# Fitting a nanobody to a PTS EIIB domain

An aspartate sits on a beta strand of our target, at the spot where all three binding loops of the starting nanobody meet. The target is a PTS EIIB type-2 domain-containing protein from Bacilli, possibly a single domain of it.

Target sequence: MANNKKNILFVCATGIATSTVVAEKTMDFLHENGLDADYVQTNVASLPEYDKNDADLIVATTEVPYETGIPVIRALPLITGIGADKVLDDIKKEIEK

Starting nanobody: QVQLQESGGGLVQAGGSLRLSCTTSGFTSSIFAISWFRQAPGEEREFVGRIVLNRGRTRYADSVKGRFTISRDNAKNTFYLQMNSLKTEDTAVYYCAARLRGGSEPYWGQGTQVTVSS

Modelled complex:
Amino acid sequence: MANNKKNILFVCATGIATSTVVAEKTMDFLHENGLDADYVQTNVASLPEYDKNDADLIVATTEVPYETGIPVIRALPLITGIGADKVLDDIKKEIEK
Amino acid sequence: QVQLQESGGGLVQAGGSLRLSCTTSGFTSSIFAISWFRQAPGEEREFVGRIVLNRGRTRYADSVKGRFTISRDNAKNTFYLQMNSLKTEDTAVYYCAARLRGGSEPYWGQGTQVTVSS
């Protein structure tokens, strides 16, 4: 039977290095708070392959240009460092739902 | 090292059924999702269906919905595509693909030919 573990899509427009940084910071923060999630890294071109049955949260460093049915958190602050705490808190709230 | 192998393809008459298998090795505990795709000659690869493992939920392309079913045999690390009410339009090479947890690119099998004759 399905479990309650949340699925995150980490999305960037180009270069996997930025989605990797975002994924590492997110997962470190979740683990520090006693939480866990499954995830994959993907790009905007591949997003149409996914819908709300596939994932619970999109964490993106780029614009997501259409409706997926999946909540989107813009996570550029995790790369720049400015406003990172709020982004991490927002992610935590989505995973706790 | 990491491998997927499809099997069970063949020649079948329209209206018939086939079951394809996708046997995985080397990463069974790490799989996020298994997808089935197909490709007819001269066409782009087409999504057929997906199972997301931590949810057990499936999704199908409209063209196969109600006719195809994805299932899993955990004991053998094998995933199945049951294809019923086959049509000549279903003729293609069928591929399984695995996305691993934390991964960014899928791993692909070699494909298995399905030919539906009238």
């Amino acid at each position: 039977m399905a479990n309650n573990k949340k699925n995150i899509l980490f999305v960037c427009a180009t270069g996997i290095a930025t989605s990797t940084v975002v994924a590492e910071k997110t997962m470190d923060f979740l683990h520090e708070n006693g939480l866990d999630a499954d995830y994959v890294q993907t790009n905007v071109a591949s997003l149409p392959e996914y819908d709300k049955n596939d994932a619970d949260l999109i964490v993106a460093t780029t614009e997501v240009p259409y409706e997926t049915g999946i909540p989107v958190i813009r996570a550029l602050p995790l790369i720049t460092g400015i406003g990172a705490d709020k982004v991490l808190d927002d992610i935590k709230k989505e995973i706790e739902k | 090292q990491v491998q997927l192998q499809e099997s069970g393809g063949g020649l079948v008459q329209a209206g018939g059924s086939l079951r394809l298998s996708c046997t995985t090795s080397g990463f069974t505990s790490s799989i996020f999702a298994i997808s089935w795709f197909r490709q007819a000659p001269g066409e782009e690869r087409e999504f057929v269906g997906r199972i997301v493992l931590n949810r057990g939920r499936t999704r199908y392309a409209d063209s196969v919905k109600g006719r195809f079913t994805i299932s899993r045999d955990n004991a053998k690390n094998t995933f199945y595509l049951q294809m019923n009410s086959l049509k000549t339009e279903d003729t293609a090479v069928y591929y399984c693909a695995a996305r691993l947890r934390g991964g960014s690119e899928p791993y692909w099998g070699q494909g298995t030919q399905v030919t539906v004759s009238s």

All structures and binding effects here come from computation, not experiment. Numbering runs sequentially along each chain, without an antibody scheme. Mutated residues always belong to the binder, and the partners they touch belong to the target.

That aspartate is Asp38. The binder's CDR1 loop rests against it, CDR3 follows its strand to Gln41, and CDR2 presents arginines to the target's acidic Glu49, Asp51, Asp54 and Asp56. Each design mutates the best design so far.

## 1. What does Asn54→Ile + Gly56→His do?

Asn54 hydrogen-bonds to the target's Asn7, Asp38 and Lys5 backbone, while Gly56 has no steady partner. The pair is predicted to destabilize the complex. No reliable pose emerges, but isoleucine's inability to form side-chain hydrogen bonds may contribute.

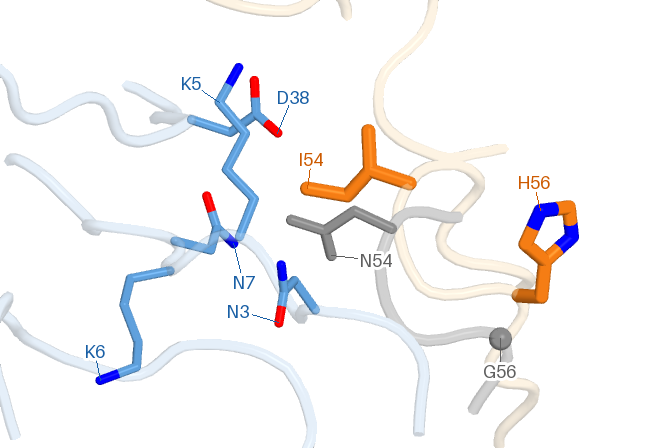
Asn54→Ile + Gly56→His near target Lys5, Asn7 and Asp38, with old side chains gray, new ones orange and target residues blue. The close-ups each come from a single predicted structure, whose polar contacts are dashed; a bond that most other predictions lack is treated as absent in the text.

## 2. How does Arg55→Thr + Leu100→Phe fare?

Arg55 forms a salt bridge with target Asp56, and Leu100 grazes Tyr39 and Val40. The change is computed to be unfavorable. Its binding geometry is uncertain, leaving the cause open.

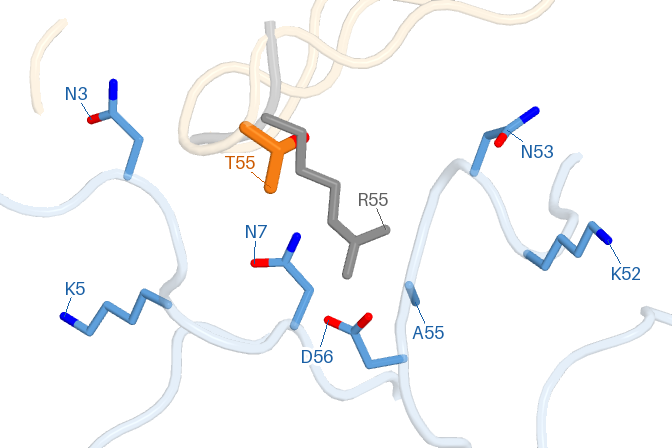
Arg55→Thr near target Asn53 and Asp56.

## 3. What about Arg50→Asn + Asn54→Ser?

Arg50 forms salt bridges with target Glu49 and Asp54, while the binder's Asn54 bonds to Lys5, Asn7 and Asp38. Replacing both is predicted to be damaging. There is no dependable pose, though the shorter side chains plausibly fall short of some partners.

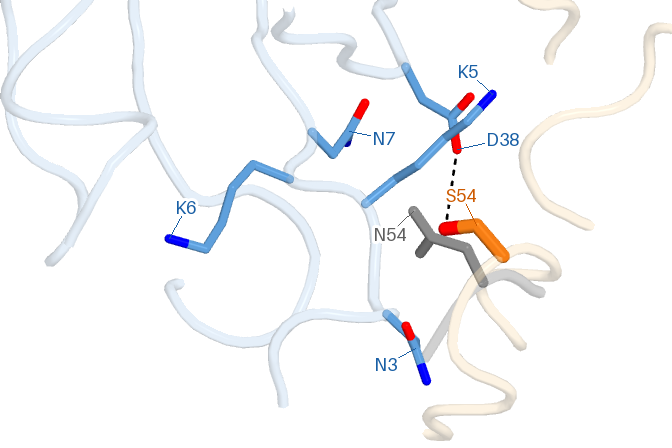
Asn54→Ser beside target Lys5, Asn7 and Asp38.

## 4. What follows from Ala33→Tyr + Arg99→Met?

Ala33 makes no steady contact. Arg99 pairs with target Glu49 and hydrogen-bonds to Tyr50. These mutations are predicted to stabilize the complex greatly, and both carry forward.

Tyr33 now lies against target Tyr50 and hydrogen-bonds to it, Met99 settles on Val40, and the binder's Phe32 gains contact with Tyr39. Added nonpolar packing probably outweighs the lost salt bridge, although neither mutation can be credited alone.

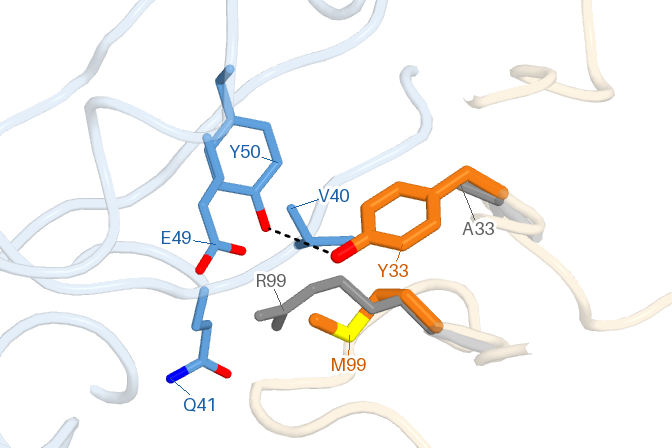
Ala33→Tyr + Arg99→Met with target Val40, Glu49 and Tyr50.

## 5. Does Phe32→Tyr + Asn54→Val change things?

Phe32 nestles against target Asn7, Asp38, Tyr39 and Val40, and Asn54 still bonds to Lys5, Asn7 and Asp38. The computed effect is strongly unfavorable. With no trustworthy pose, we can only suspect that the added hydroxyl fits poorly or that valine sacrifices useful hydrogen bonds.

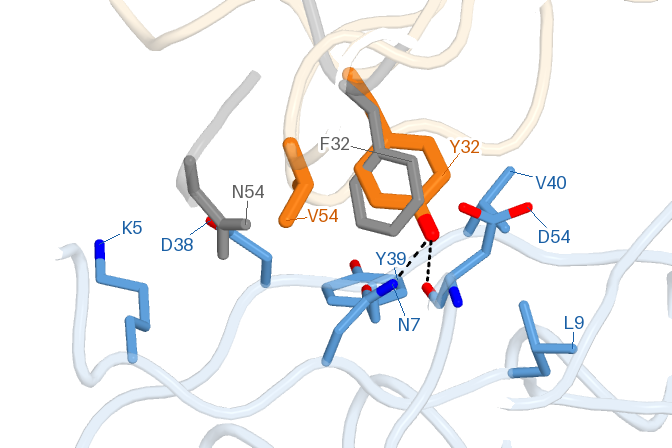
Phe32→Tyr + Asn54→Val among target Asn7, Asp38 and Val40.

## 6. What happens with Arg50→Glu + Gly102→Arg?

Arg50 engages target Asp54 and the Glu49 backbone, while Gly102 pairs backbone to backbone with Tyr39. This design is predicted to destabilize the complex severely and cannot be placed with confidence. Glutamate may repel the acidic patch, and arginine may crowd the strand.

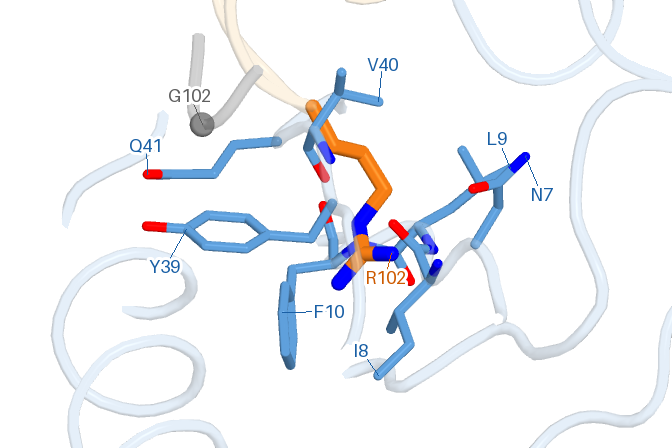
Gly102→Arg, overlaid on the earlier pose, beside target Tyr39, Val40 and Gln41.

## 7. Where does Phe32→Gly + Asn54→Pro lead?

Phe32 and Asn54 both touch target Asn7 and Asp38, through packing and hydrogen bonds respectively. Their replacement is predicted to be very damaging. The pose is unresolved, but glycine removes the ring and proline removes hydrogen-bond donors, so either could be responsible.

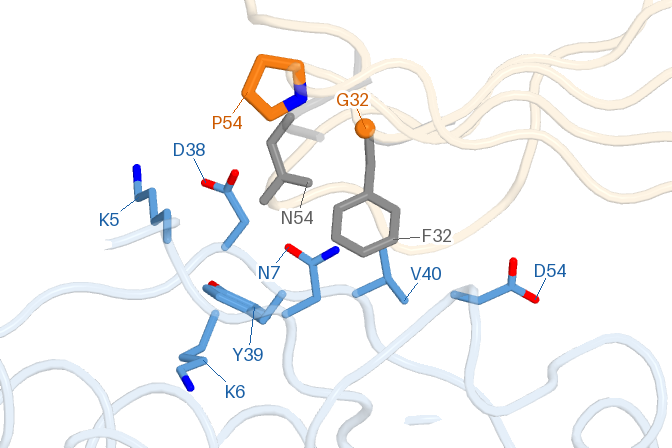
Phe32→Gly + Asn54→Pro, overlaid on the earlier pose, near target Asn7 and Asp38.

## 8. How does Arg59→Leu + Arg101→Ser compare?

Arg59 forms salt bridges with target Asp51 and Asp54, as Arg101 does with Asp38. The combination is computed to be unfavorable.

Ser101 hydrogen-bonds to Asp38 and the Tyr39 backbone, but Leu59 only brushes Asp51, and the binder's Arg50 loses its bridge to Asp54. Weaker pairing with the acidic patch is the likely cost.

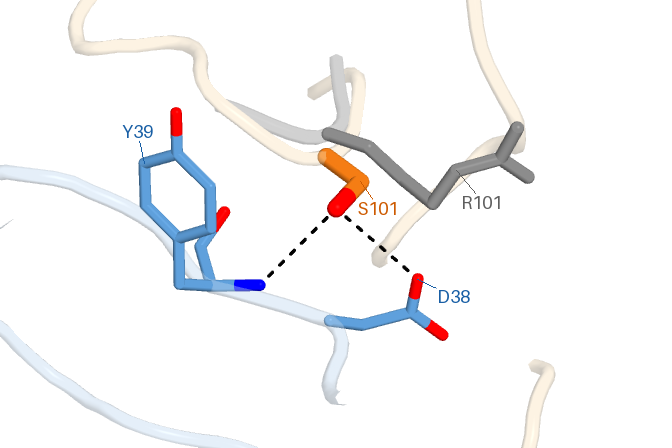
Arg101→Ser beside target Asp38 and Tyr39.

## 9. What comes of Arg55→Asn + Arg101→Asn?

Arg55 touches target Asn4 and pairs with Asp56, while Arg101 pairs with Asp38. The exchange is predicted to be advantageous, and both mutations join the best design so far.

Asn55 merely skims Asn3 and Asn7. Asn101 rests on Asp38 and hydrogen-bonds to it and the Tyr39 backbone, which may suit this strand better than a flexible salt bridge. Serine made the same contacts in design 8, further implicating Leu59 there.

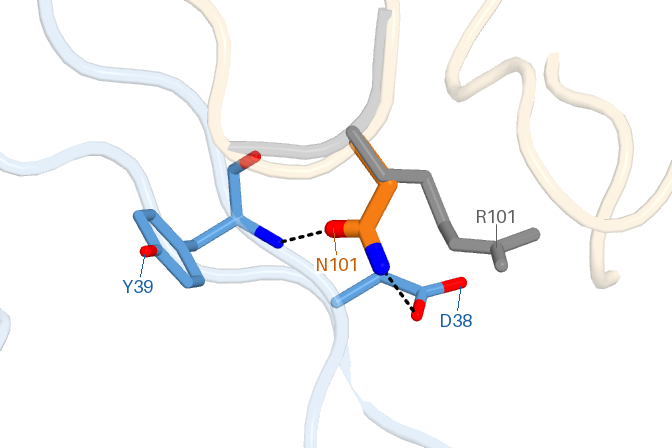
Arg101→Asn beside target Asp38 and Tyr39.

## 10. What does Val52→Arg + Gly102→Phe do?

Val52 leans on target Asp54, and Gly102 bonds to the Tyr39 backbone. The pair is computed to be highly unfavorable and yields no convincing pose. Both replacements are much larger, so crowding is a reasonable guess.

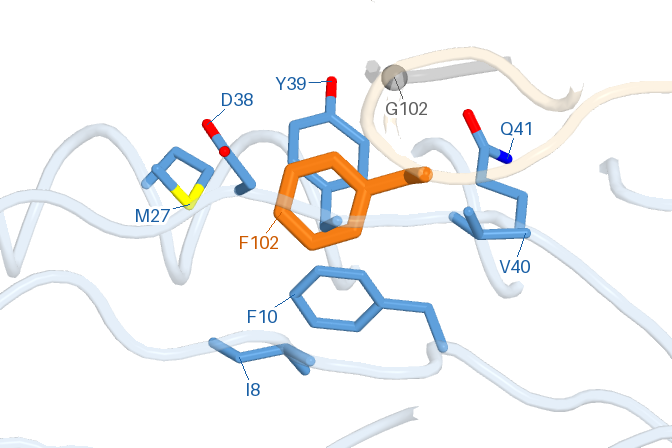
Gly102→Phe, overlaid on the earlier pose, near target Phe10, Tyr39 and Gln41.

## 11. How about Asn54→Ser + Gly103→Ser?

Asn54 currently hydrogen-bonds to target Asn7 and Asp38, and Gly103 to the Gln41 backbone. These small changes are predicted to destabilize the complex sharply.

Ser54 keeps Asn7, drops Asp38 and reaches Asn3 through its backbone. Ser103 retains the Gln41 bond, while the binder's Arg57 loses a salt bridge to Asp56. Such modest shifts do not fully explain so large a penalty.

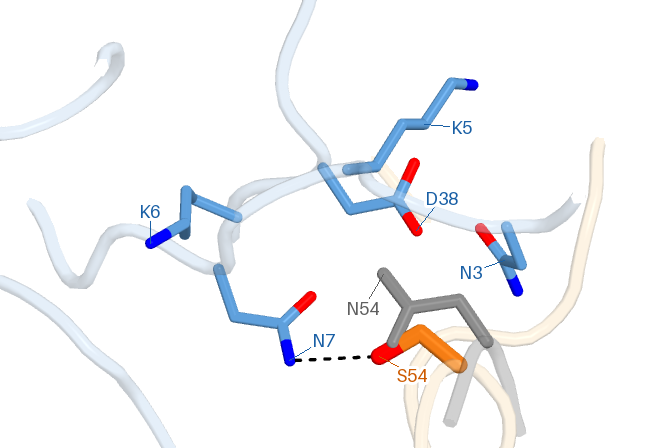
Asn54→Ser with target Asn3, Asn7 and Asp38.

## 12. What happens with Asn54→Ser + Asn101→Arg?

Asn54 bonds to target Asn7 and Asp38, and Asn101 to Asp38 and the Tyr39 backbone. The result is predicted to be highly damaging, with no reliable pose. Every design containing Ser54 has lost ground, which suggests a preference for asparagine, though restoring Arg101 may also hurt.

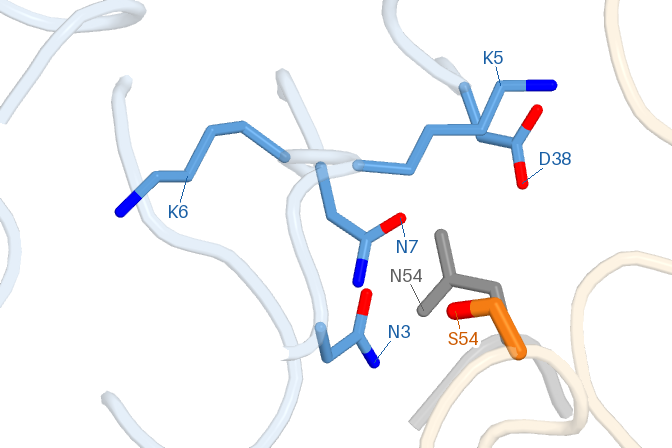
Asn54→Ser, overlaid on the earlier pose, near target Asn7 and Asp38.

## 13. Where does Ser29→Gly + Asn55→Gly lead?

Ser29 has no steady partner, and Asn55 only grazes target Asn3 and Asn7. This pair is computed to be favorable, and both glycines are kept.

Neither makes steady contact. Next to Gly55, however, the binder's Asn54 gives up its Asp38 bond and gains packing against Asn7, plus a bond to it from its own backbone. Glycine's flexibility may let CDR2 settle more comfortably.

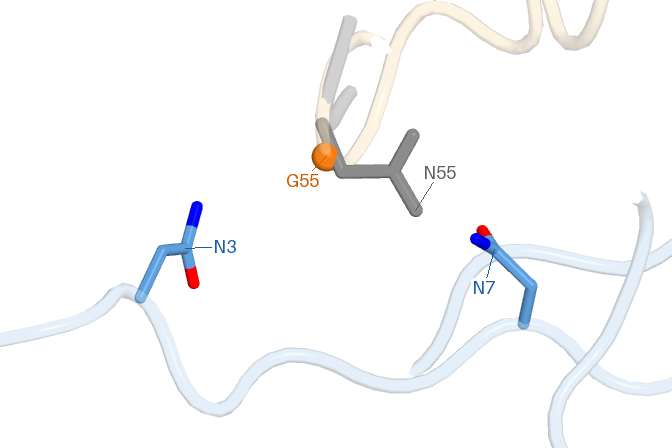
Asn55→Gly near target Asn3 and Asn7.

## 14. How does Phe32→Asn + Asn101→Tyr fare?

Phe32 covers target Asn7 and Asp38 through Val40, while Asn101 bonds to Asp38 and Tyr39. Mutating both is predicted to destabilize the complex greatly. The geometry is uncertain, but position 32 may miss its ring, and tyrosine may fit poorly at 101.

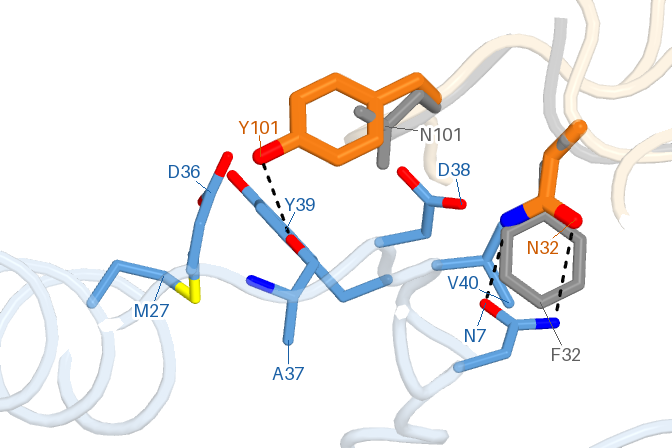
Phe32→Asn + Asn101→Tyr around target Asp38, Tyr39 and Val40.

## 15. What about Gly103→Ser + Ser104→Pro?

Gly103 pairs with the backbone of target Gln41, and Ser104 touches Ile16 and Gln41. The computed effect is very unfavorable.

Ser103 loses the backbone bond, and Pro104 keeps only Ile16. Since Ser103 preserved that bond in design 11, proline's rigidity may be what disturbs the pairing.

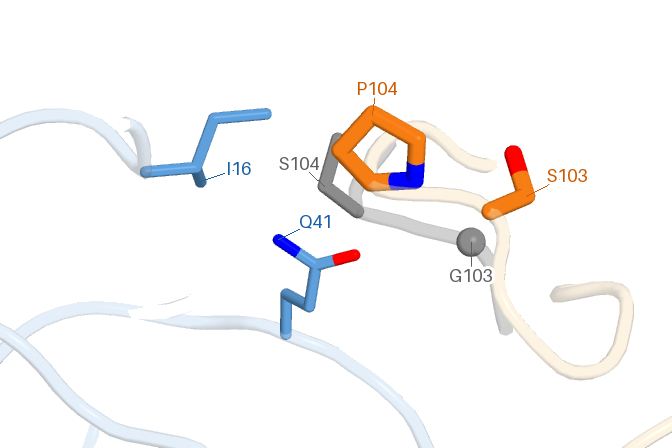
Gly103→Ser + Ser104→Pro beside target Ile16 and Gln41.

## 16. What follows from Gly102→Val + Gly103→Asn?

These glycines hydrogen-bond through their backbones to target Tyr39 and Gln41. Giving them side chains is predicted to be severely damaging. No clear pose results, perhaps because strand pairing here needs glycine's small size or backbone freedom.

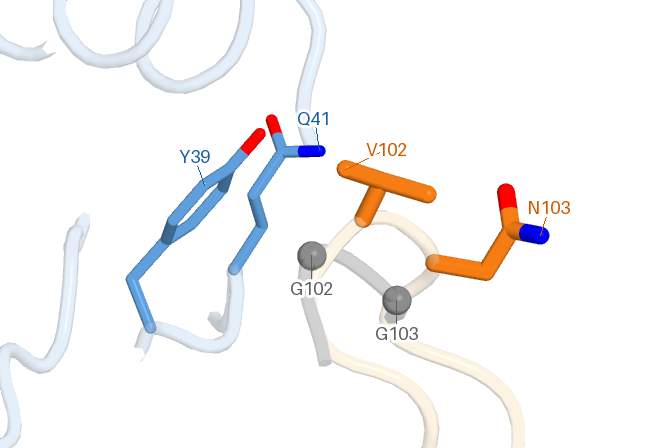
Gly102→Val + Gly103→Asn, overlaid on the earlier pose, along target Tyr39 and Gln41.

## 17. Does Val52→Thr + Met99→Ile change things?

Val52 rests against target Asp54, and Met99 against Val40. The substitutions are computed to be unfavorable.

Both contacts survive, and Thr52 even adds a hydrogen bond to Asp54, so the contacts do not explain the decline. Stripping water from the hydroxyl could be costly, or branched isoleucine could fit less snugly.

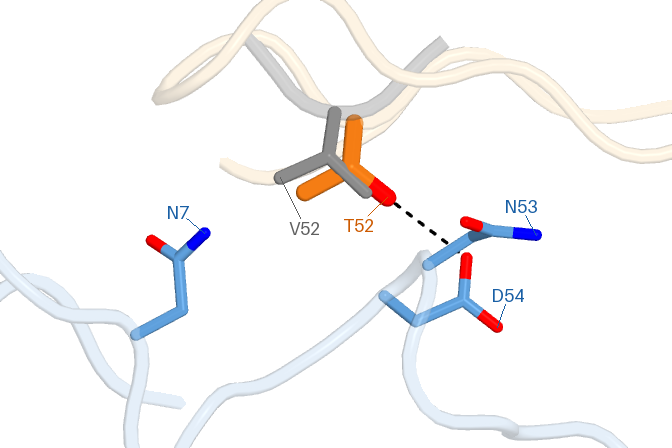
Val52→Thr near target Asn7, Asn53 and Asp54.

## 18. What comes of Val52→Asn + Asn54→Asp?

Val52 touches the target's Asp54, while the binder's Asn54 bonds to Asn3, Asn7 and the Lys5 backbone. This design is predicted to destabilize the complex strongly.

Asn52 bonds to the backbone of target Asp54. The binder's new aspartate keeps Asn7 but loses Asn3 and Lys5, and sits close to target Asp56. Repulsion and lost hydrogen bonds probably both contribute.

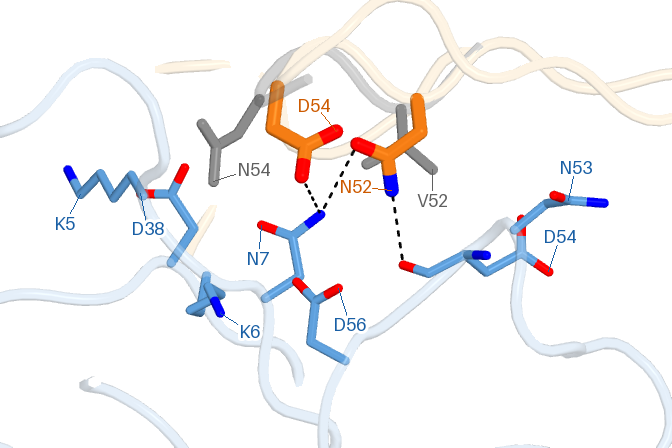
Val52→Asn + Asn54→Asp among target Asn7, Asp54 and Asp56.

## What this target wants from a binder

Design 13 is the best overall and is predicted to bind far better than the start. Its net mutations are Ser29→Gly + Ala33→Tyr + Arg55→Gly + Arg99→Met + Arg101→Asn, and its interface is modelled with confidence.

Final nanobody: QVQLQESGGGLVQAGGSLRLSCTTSGFTGSIFYISWFRQAPGEEREFVGRIVLNGGRTRYADSVKGRFTISRDNAKNTFYLQMNSLKTEDTAVYYCAAMLNGGSEPYWGQGTQVTVSS

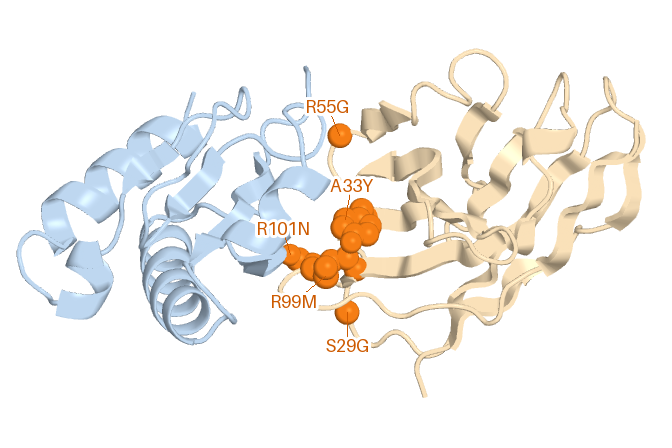
The final complex, with the target pale blue, the binder pale orange and side chains that differ from the start as orange spheres.

Because mutations came in pairs, preferences at single positions are inferences. Along the target's Asp38 to Gln41 strand, the predictions favor a binder with aromatic Phe32, nonpolar Met99 and a compact polar residue such as Asn101. Gly102 and Gly103 supply backbone pairing, with Ser104 alongside, while Tyr33 covers target Tyr50.

In CDR2, the predictions favor Arg50, Arg57 and Arg59 facing the acidic patch, compact Val52 against target Asp54, and neutral Asn54 bonding to target Asn7. Positive charge appears useful only in the right places, since the best design sheds arginines at 55, 99 and 101.

The predictions argue against acidic residues at binder positions 50 and 54, side chains at 102 and 103, proline at 104, and replacing Phe32 or Asn54.